# Side-chain replacements in a nanobody against a Microvirga DUF6894 protein

The target is a DUF6894 domain-containing protein from Microvirga.

Target sequence: MPWFYRHIRQGDQLIHDTDGIELTDLDADRADALEGIRDILAEAIKRGNDVPLDDAIVITNKAGRELMTIPFIEALPPRLRGAA

Starting nanobody, numbered sequentially rather than by an antibody scheme: QLQLVESGGGLVQAGGSLRLSCTASGFTYPMGWFRQGPGKEREFVASIRQSGISTYYADSVKGRFTISRDNAKNTLYLQMNSLKSEDTAVYYCATGESPLVHVKSEGHYDYWGKGTRVTVSS

Here is the predicted structure of the unmutated complex.
């Protein structure tokens, strides 16, 4: 059963997930990651803080091979992504 | 330091119900319930994201347990119905520092309660 690691890219830094999780459903892991991003974005809005839309989640396998990247902006409804 | 305090455990007959509560001393993102039966490893039971909308359950409890939260009270709940002897365990409340973690993974939760014991008799 494959292991997936959910790292966080912030600017030039990558915050590593050292624990990972053993999953067979990468699409379900992506959907869950998007919900976690929405929690961060919603809390930033509630507090009047900058919304970290330039950050991303990077999902890798155990060897560190990138399987997908989820920009935080993807967690927004389409109308909000284009409102710049 | 964030503290989590569980309550509501006890002795109940099979087929019965219990409601567990967990009060957090401050703001929390995802929260979850884990349990450890006698001589067993701790296992995931259920988790809920900060919004209260997205919920996750272990297959062994789906349809019988319901997780919910009241953010105004910083309180997490687990409604346990149709209890079975295999549900006997110490139930732990947990939360993580970040909402970006896997909500089913024990290793991604940083703060844990002391647990509340549930015993299901036949």
């Amino acid at each position: 059963m494959p292991w997936f690691y959910r790292h966080i890219r912030q600017g030039d830094q990558l915050i590593h997930d050292t624990d990972g999780i053993e999953l067979t459903d990468l699409d379900a892991d992506r959907a869950d990651a998007l919900e976690g991003i929405r929690d961060i974005l919603a809390e930033a809005i509630k507090r009047g803080n900058d919304v970290p839309l330039d950050d991303a989640i990077v999902i890798t396998n155990k060897a560190g091979r990138e399987l997908m990247t989820i920009p935080f902006i993807e967690a927004l409804p389409p109308r909000l992504r284009g409102a710049a | 330091q964030l503290q989590l305090v569980e309550s509501g455990g006890g002795l109940v007959q099979a087929g019965g119900s219990l409601r567990l509560s967990c009060t957090a001393s401050g703001f929390t993102y995802p929260m979850g319930w884990f349990r450890q039966g006698p001589g067993k490893e701790r296992e995931f039971v259920a988790s809920i994201r900060q919004s209260g909308i997205s919920t996750y359950y272990a297959d062994s409890v789906k349809g019988r347990f319901t997780i919910s939260r009241d953010n105004a009270k910083n309180t997490l709940y687990l409604q346990m119905n149709s209890l079975k002897s295999e549900d006997t365990a110490v139930y732990y409340c947990a939360t993580g520092e970040s909402p970006l973690v896997h909500v089913k993974s024990e290793g991604h939760y940083d703060y844990w309660g002391k647990g509340t014991r549930v015993t299901v008799s036949s």

All structures and binding outcomes here are computed predictions, and none comes from an experiment.

1. Is it correct to say that the H102P, H108E variant outperforms the starting nanobody in predicted binding? No, it is predicted to do far worse. In the starting design, binder H102 hydrogen-bonds to target R6 and D29 and rests against R6 and I21. Binder H108 hydrogen-bonds to target D17 and lies along that loop at D17, D19 and G20. The variant cannot be placed on the target with confidence. Proline removes hydrogen-bonding groups and glutamate brings negative charge toward two aspartates, so either could be responsible.

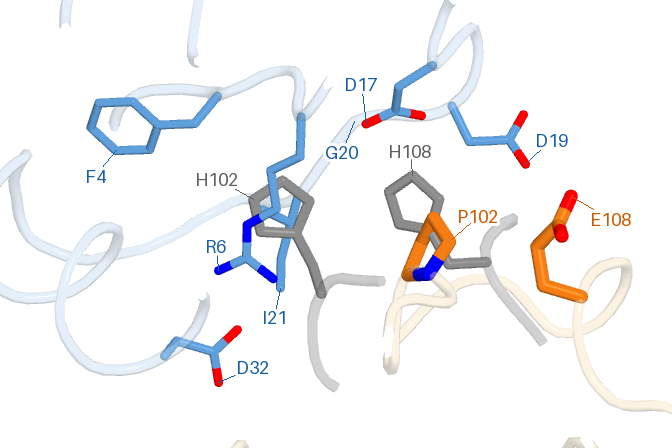
H102P and H108E near target R6, D17, D19, G20 and I21, with old side chains in gray, new ones in orange and target residues in blue. Here and below, any dashes link polar atoms that lie close in one sampled model; the discussion ignores those that don't recur across predictions.

2. If F27W were adopted, would it be worth keeping? No, predicted binding declines, and the starting design remains the parent, meaning the best design so far. Binder F27 lies against E43 on a target helix, while the tryptophan variant has no reliable bound arrangement. The larger ring may fit this spot less well.

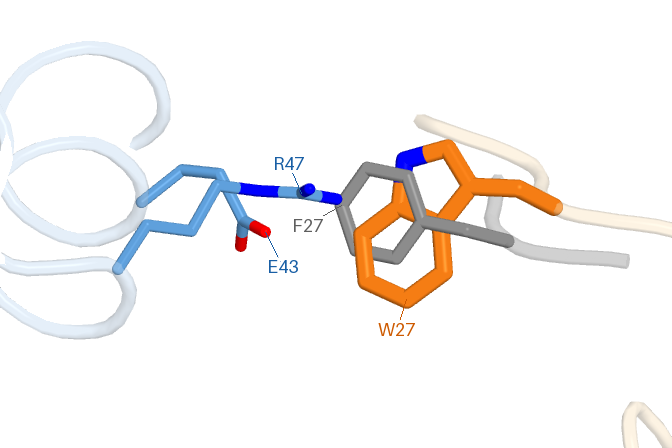
F27W beside target E43 and R47.

3. How does predicted binding shift, if at all, with Y29N and R49P? It shifts sharply downward in the model. Binder Y29 covers target D39 and E43. Binder R49 forms salt bridges with target D32 and D39, hydrogen-bonds to the D32 backbone and touches E35, so it complements an acidic helix face despite lying near target R6. Asparagine offers less surface than tyrosine, and proline has no charge and may distort the binder's backbone. No dependable complex emerges, and the two effects cannot be separated.

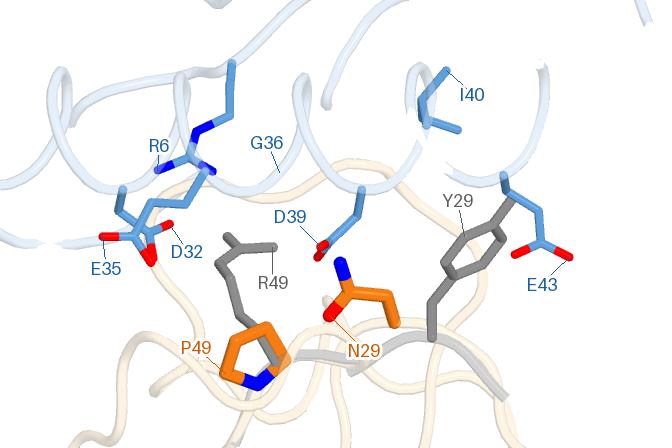
Y29N and R49P laid onto the parent's pose, near target R6, D32, E35, D39 and E43.

4. Is the S105I variant an improvement over the parent? Yes, it is predicted to bind better, and it becomes the parent. Binder S105 touches only target I21, whereas isoleucine keeps that contact and also reaches D19. A larger, nonpolar side chain probably covers I21 and its loop more effectively than a small hydroxyl-bearing one.

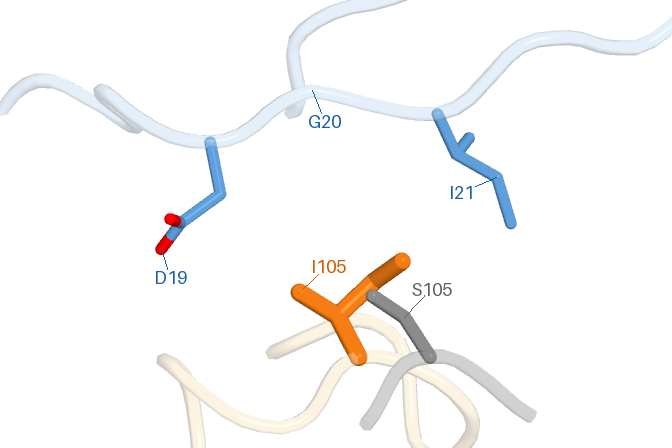
S105I beside target D19, G20 and I21.

5. Would the F27K variant be preferred over the parent for engaging the target? No, the parent is predicted to bind far better. The binder loses the ring that rests on target E43, and the model finds no convincing placement for the variant. Lysine could in principle pair with glutamate, but target R47 is also nearby. Together with F27W, this suggests that a ring of the right size matters more here than an opposite charge.

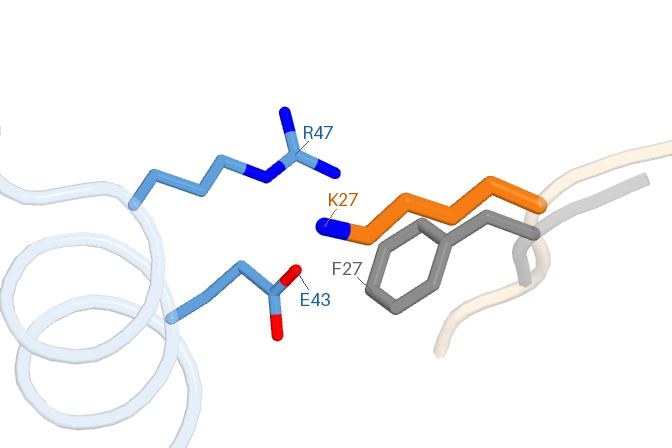
F27K laid onto the parent's pose, beside target E43 and R47.

6. How does S54T affect this binder compared with the parent? It is predicted to underperform by a wide margin. Binder S54 hydrogen-bonds to target E35. Threonine retains a hydroxyl, yet the variant's position on the target becomes uncertain. The added methyl group may crowd the site or turn the hydroxyl away, though there are no trustworthy contacts to confirm this.

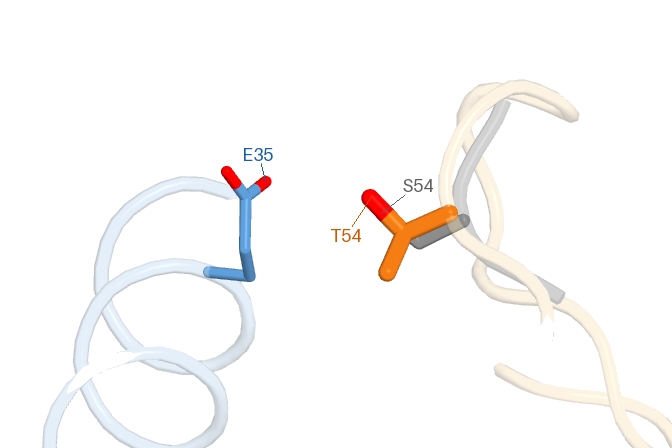
S54T beside target E35.

7. Is it correct to say that the Y29R, V101D variant outperforms the parent? No, its computed binding is far worse. In the parent, binder Y29 lies across target D39, I40 and E43, and binder V101 makes a backbone hydrogen bond to target R6. The variant yields no reliable complex, although both new charges look complementary to their neighbors. Losing the ring over I40 or unsettling the backbone near R6 could each explain the result.

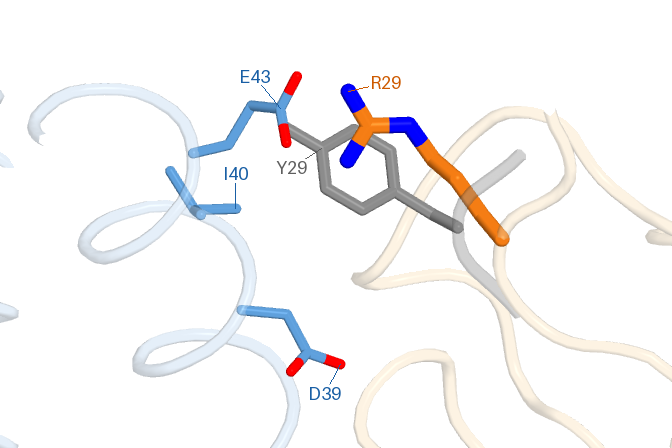
Y29R beside target D39, I40 and E43.

8. If H102Q were adopted, would it be worth keeping? No, modelled binding declines. In this parent, binder H102 sits against target R6 and I21 without the hydrogen bonds seen at the start. Glutamine keeps both contacts and adds a hydrogen bond to target D29, while binder I105 picks up target G20. These contacts do not explain the decline, but they show that an added hydrogen bond need not make a better design.

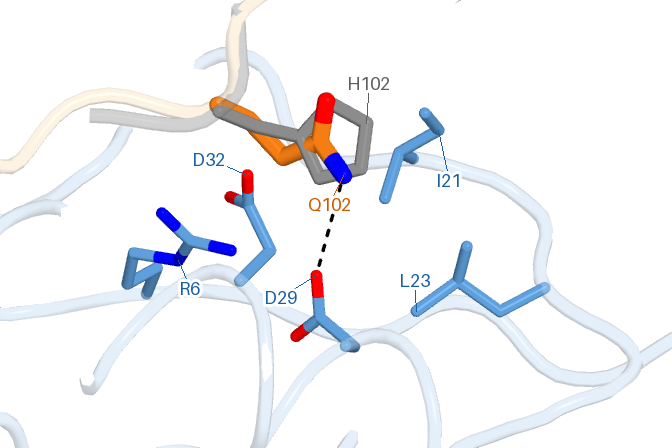
H102Q among target R6, I21, L23, D29 and D32.

9. How does predicted binding shift, if at all, with Q50L and G96P? It shifts upward in the model, and both replacements are carried forward. Binder Q50 only grazes target D39 and E43, whereas leucine settles against D39. Binder R49 meanwhile loses its salt bridge to that same aspartate. Binder position 96 makes no lasting contact as either glycine or proline. Leucine may fit the helix more closely, and proline may stiffen the binder's long loop, but neither can be credited alone.

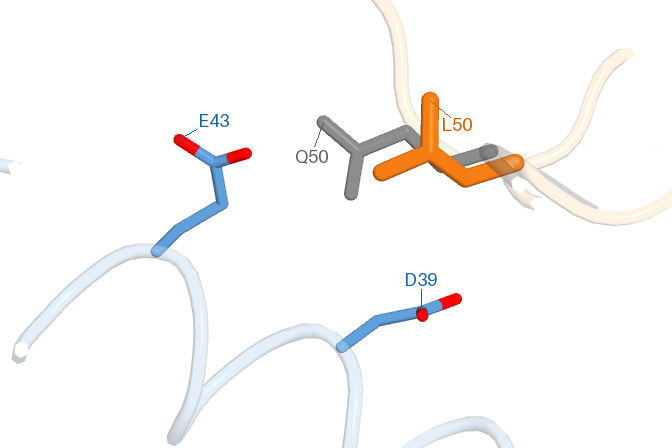
Q50L beside target D39 and E43.

10. Is the K104E variant an improvement over the parent? Yes, it is a predicted improvement and becomes the new parent. Binder K104 has no consistent contact with the target, and glutamate only brushes target I21. So light a touch hardly explains the gain. The charge reversal may instead act on the shape of the binder's loop or through longer-range electrostatics.

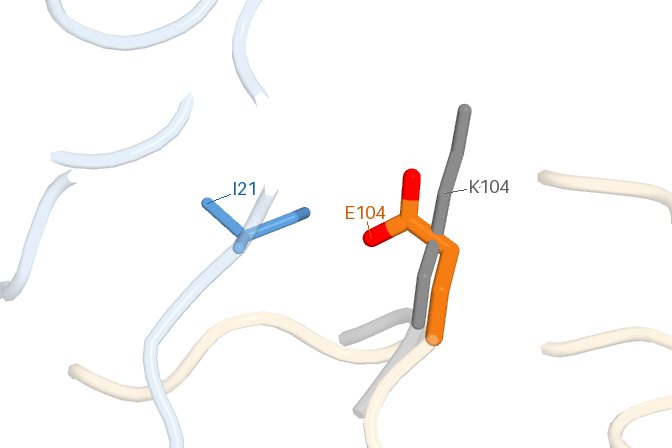
K104E beside target I21.

11. Would the F27Y, S98F variant be preferred over the parent? No, the parent is expected to bind far better. Binder Y27 still rests on target E43 and adds a hydrogen bond to it. Binder S98 skims target I40, while F98 lies against I15. Elsewhere, binder R49 gains contact with target G36, and binder L50 and S54 gain backbone hydrogen bonds to target D39 and E35, respectively. However, binder P99 loses target G36 and D39, and binder I105 loses target D19. The long loop seems to be displaced, though which replacement causes this is unresolved.

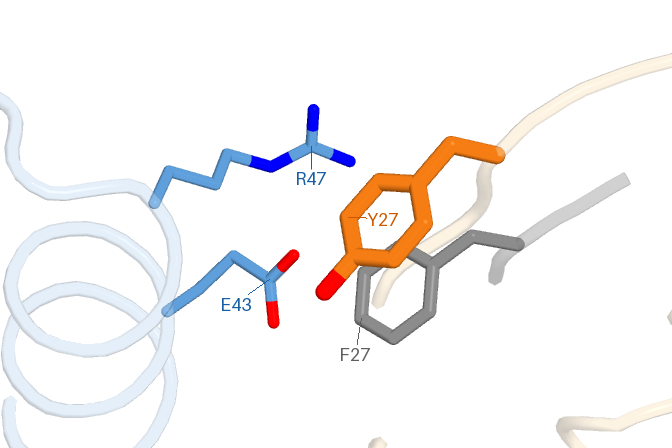
F27Y beside target E43 and R47.

12. How does H102I affect this binder compared with the parent? It is predicted to roughly match the parent, so histidine stays. Binder H102 here hydrogen-bonds to target R6 and D29 and lies against R6 and I21. Isoleucine keeps the packing without the hydrogen bonds, and binder I105 gains contact with target G20. Those bonds therefore seem dispensable, although the glutamine result shows that merely touching R6 and I21 is not enough.

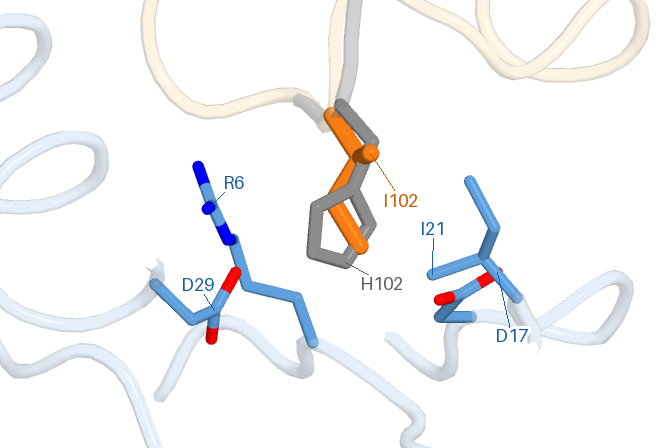
H102I among target R6, D17, I21 and D29.

13. Is it correct to say that the S54A variant outperforms the parent? No, it is predicted to underperform. Alanine removes the binder's hydrogen bond from this position to target E35 and makes no stable contact of its own. New packing between binder Y56 and target D32 does not make up the difference. Taken with S54T, this suggests that the site needs a hydroxyl on a small, unbranched side chain.

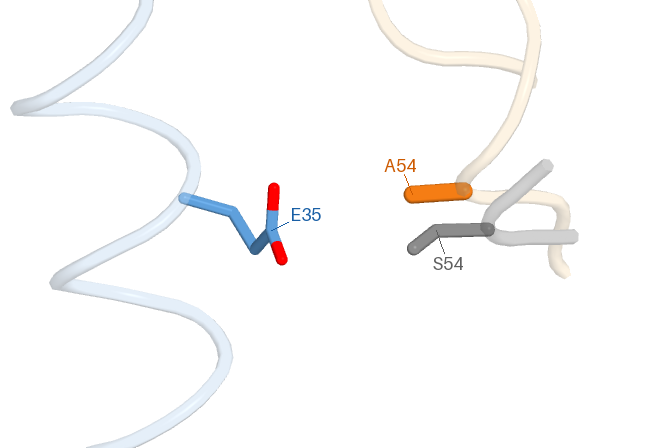
S54A beside target E35.

14. If L100E were adopted, would it be worth keeping? No, predicted binding falls steeply. Binder L100 sits in a hydrophobic pocket formed by target I8, I37, I40, I57 and F72, and makes a backbone hydrogen bond to target R6. Glutamate preserves that bond but loses touch with I37 and F72. Burying a carboxylate among nonpolar side chains is probably costly, because it gives up water without finding a polar partner.

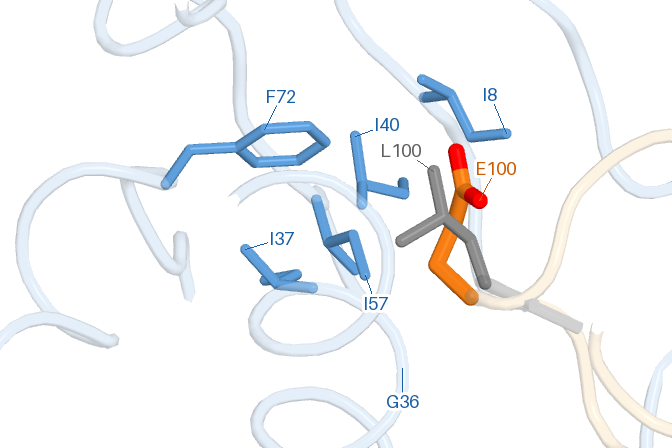
L100E among target I8, G36, I37, I40, I57 and F72.

15. How does predicted binding shift, if at all, with Y56F? It barely moves in the model, and the parent is retained. Binder Y56 hydrogen-bonds to target D32, while phenylalanine, lacking the hydroxyl, makes only glancing contact. The bond appears to add little, perhaps because D32 already has a partner in binder R49.

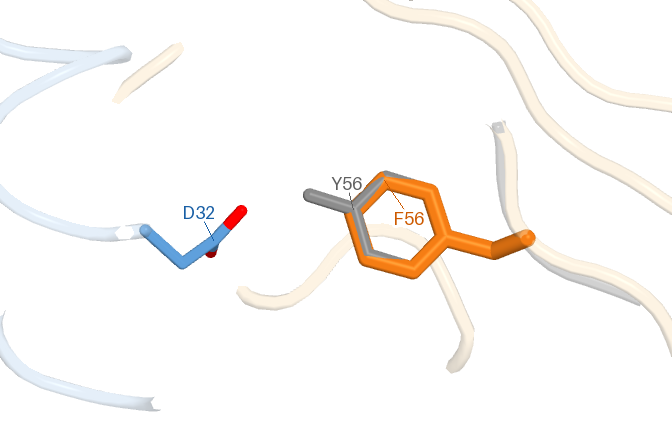
Y56F beside target D32.

16. Is the L100F variant an improvement over the parent? No, it is a large setback for predicted binding. Binder F100 keeps the backbone hydrogen bond to target R6, touches all the pocket residues that leucine does and adds target G36. However, neighboring binder P99 loses its contacts with target G36 and D39. The ring may be too bulky or too flat for the pocket, lifting the loop off the helix. The same P99 contacts disappear in step 11, which also fares far worse.

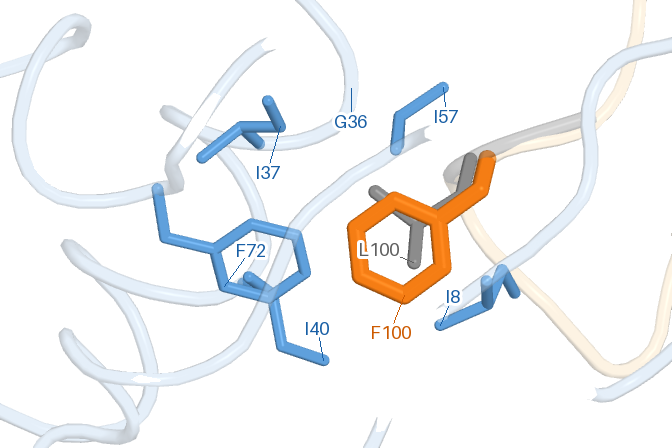
L100F among target I8, G36, I37, I40, I57 and F72.

The best design overall is the parent established in step 10, carrying Q50L, G96P, K104E and S105I. It is predicted to bind far better than the starting nanobody, and its interface is modelled with confidence.

Final sequence: QLQLVESGGGLVQAGGSLRLSCTASGFTYPMGWFRQGPGKEREFVASIRLSGISTYYADSVKGRFTISRDNAKNTLYLQMNSLKSEDTAVYYCATPESPLVHVEIEGHYDYWGKGTRVTVSS

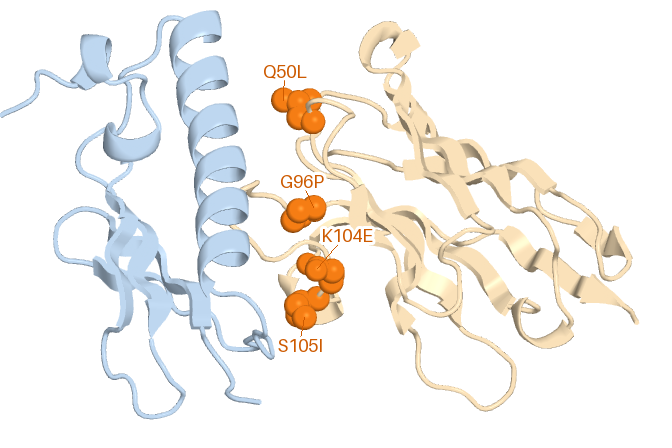
The whole final complex, with the target in pale blue, the binder in pale orange and the side chains that differ from the start as orange spheres.

The predictions favor a binder that seats a leucine at position 100 in the target pocket of I8, I37, I40, I57 and F72. Around it, binder P99 rests on the target helix, and binder L100 and V101 make backbone hydrogen bonds to target R6. Along the acidic face of that helix, the favored design has binder F27 against target E43, Y29 across target D39, I40 and E43, R49 paired with target D32, and S54 bonded to target E35. The evidence for F27 and S54 is direct, whereas Y29 and R49 are changed only in pairs.

At the target loop from D17 to I21, the predictions prefer isoleucine to serine at binder position 105 and accept histidine or isoleucine at 102, with binder H108 retained against target D17. They also favor binder E104 and the L50, P96 pair, for less certain reasons, while binder position 56 takes either tyrosine or phenylalanine.

On the binder, the predictions argue against glutamate or phenylalanine at 100, lysine or tryptophan at 27, threonine or alanine at 54, and glutamine at 102. Overall, they favor side chains of closely fitting size and shape over those that merely offer another hydrogen bond or an opposite charge.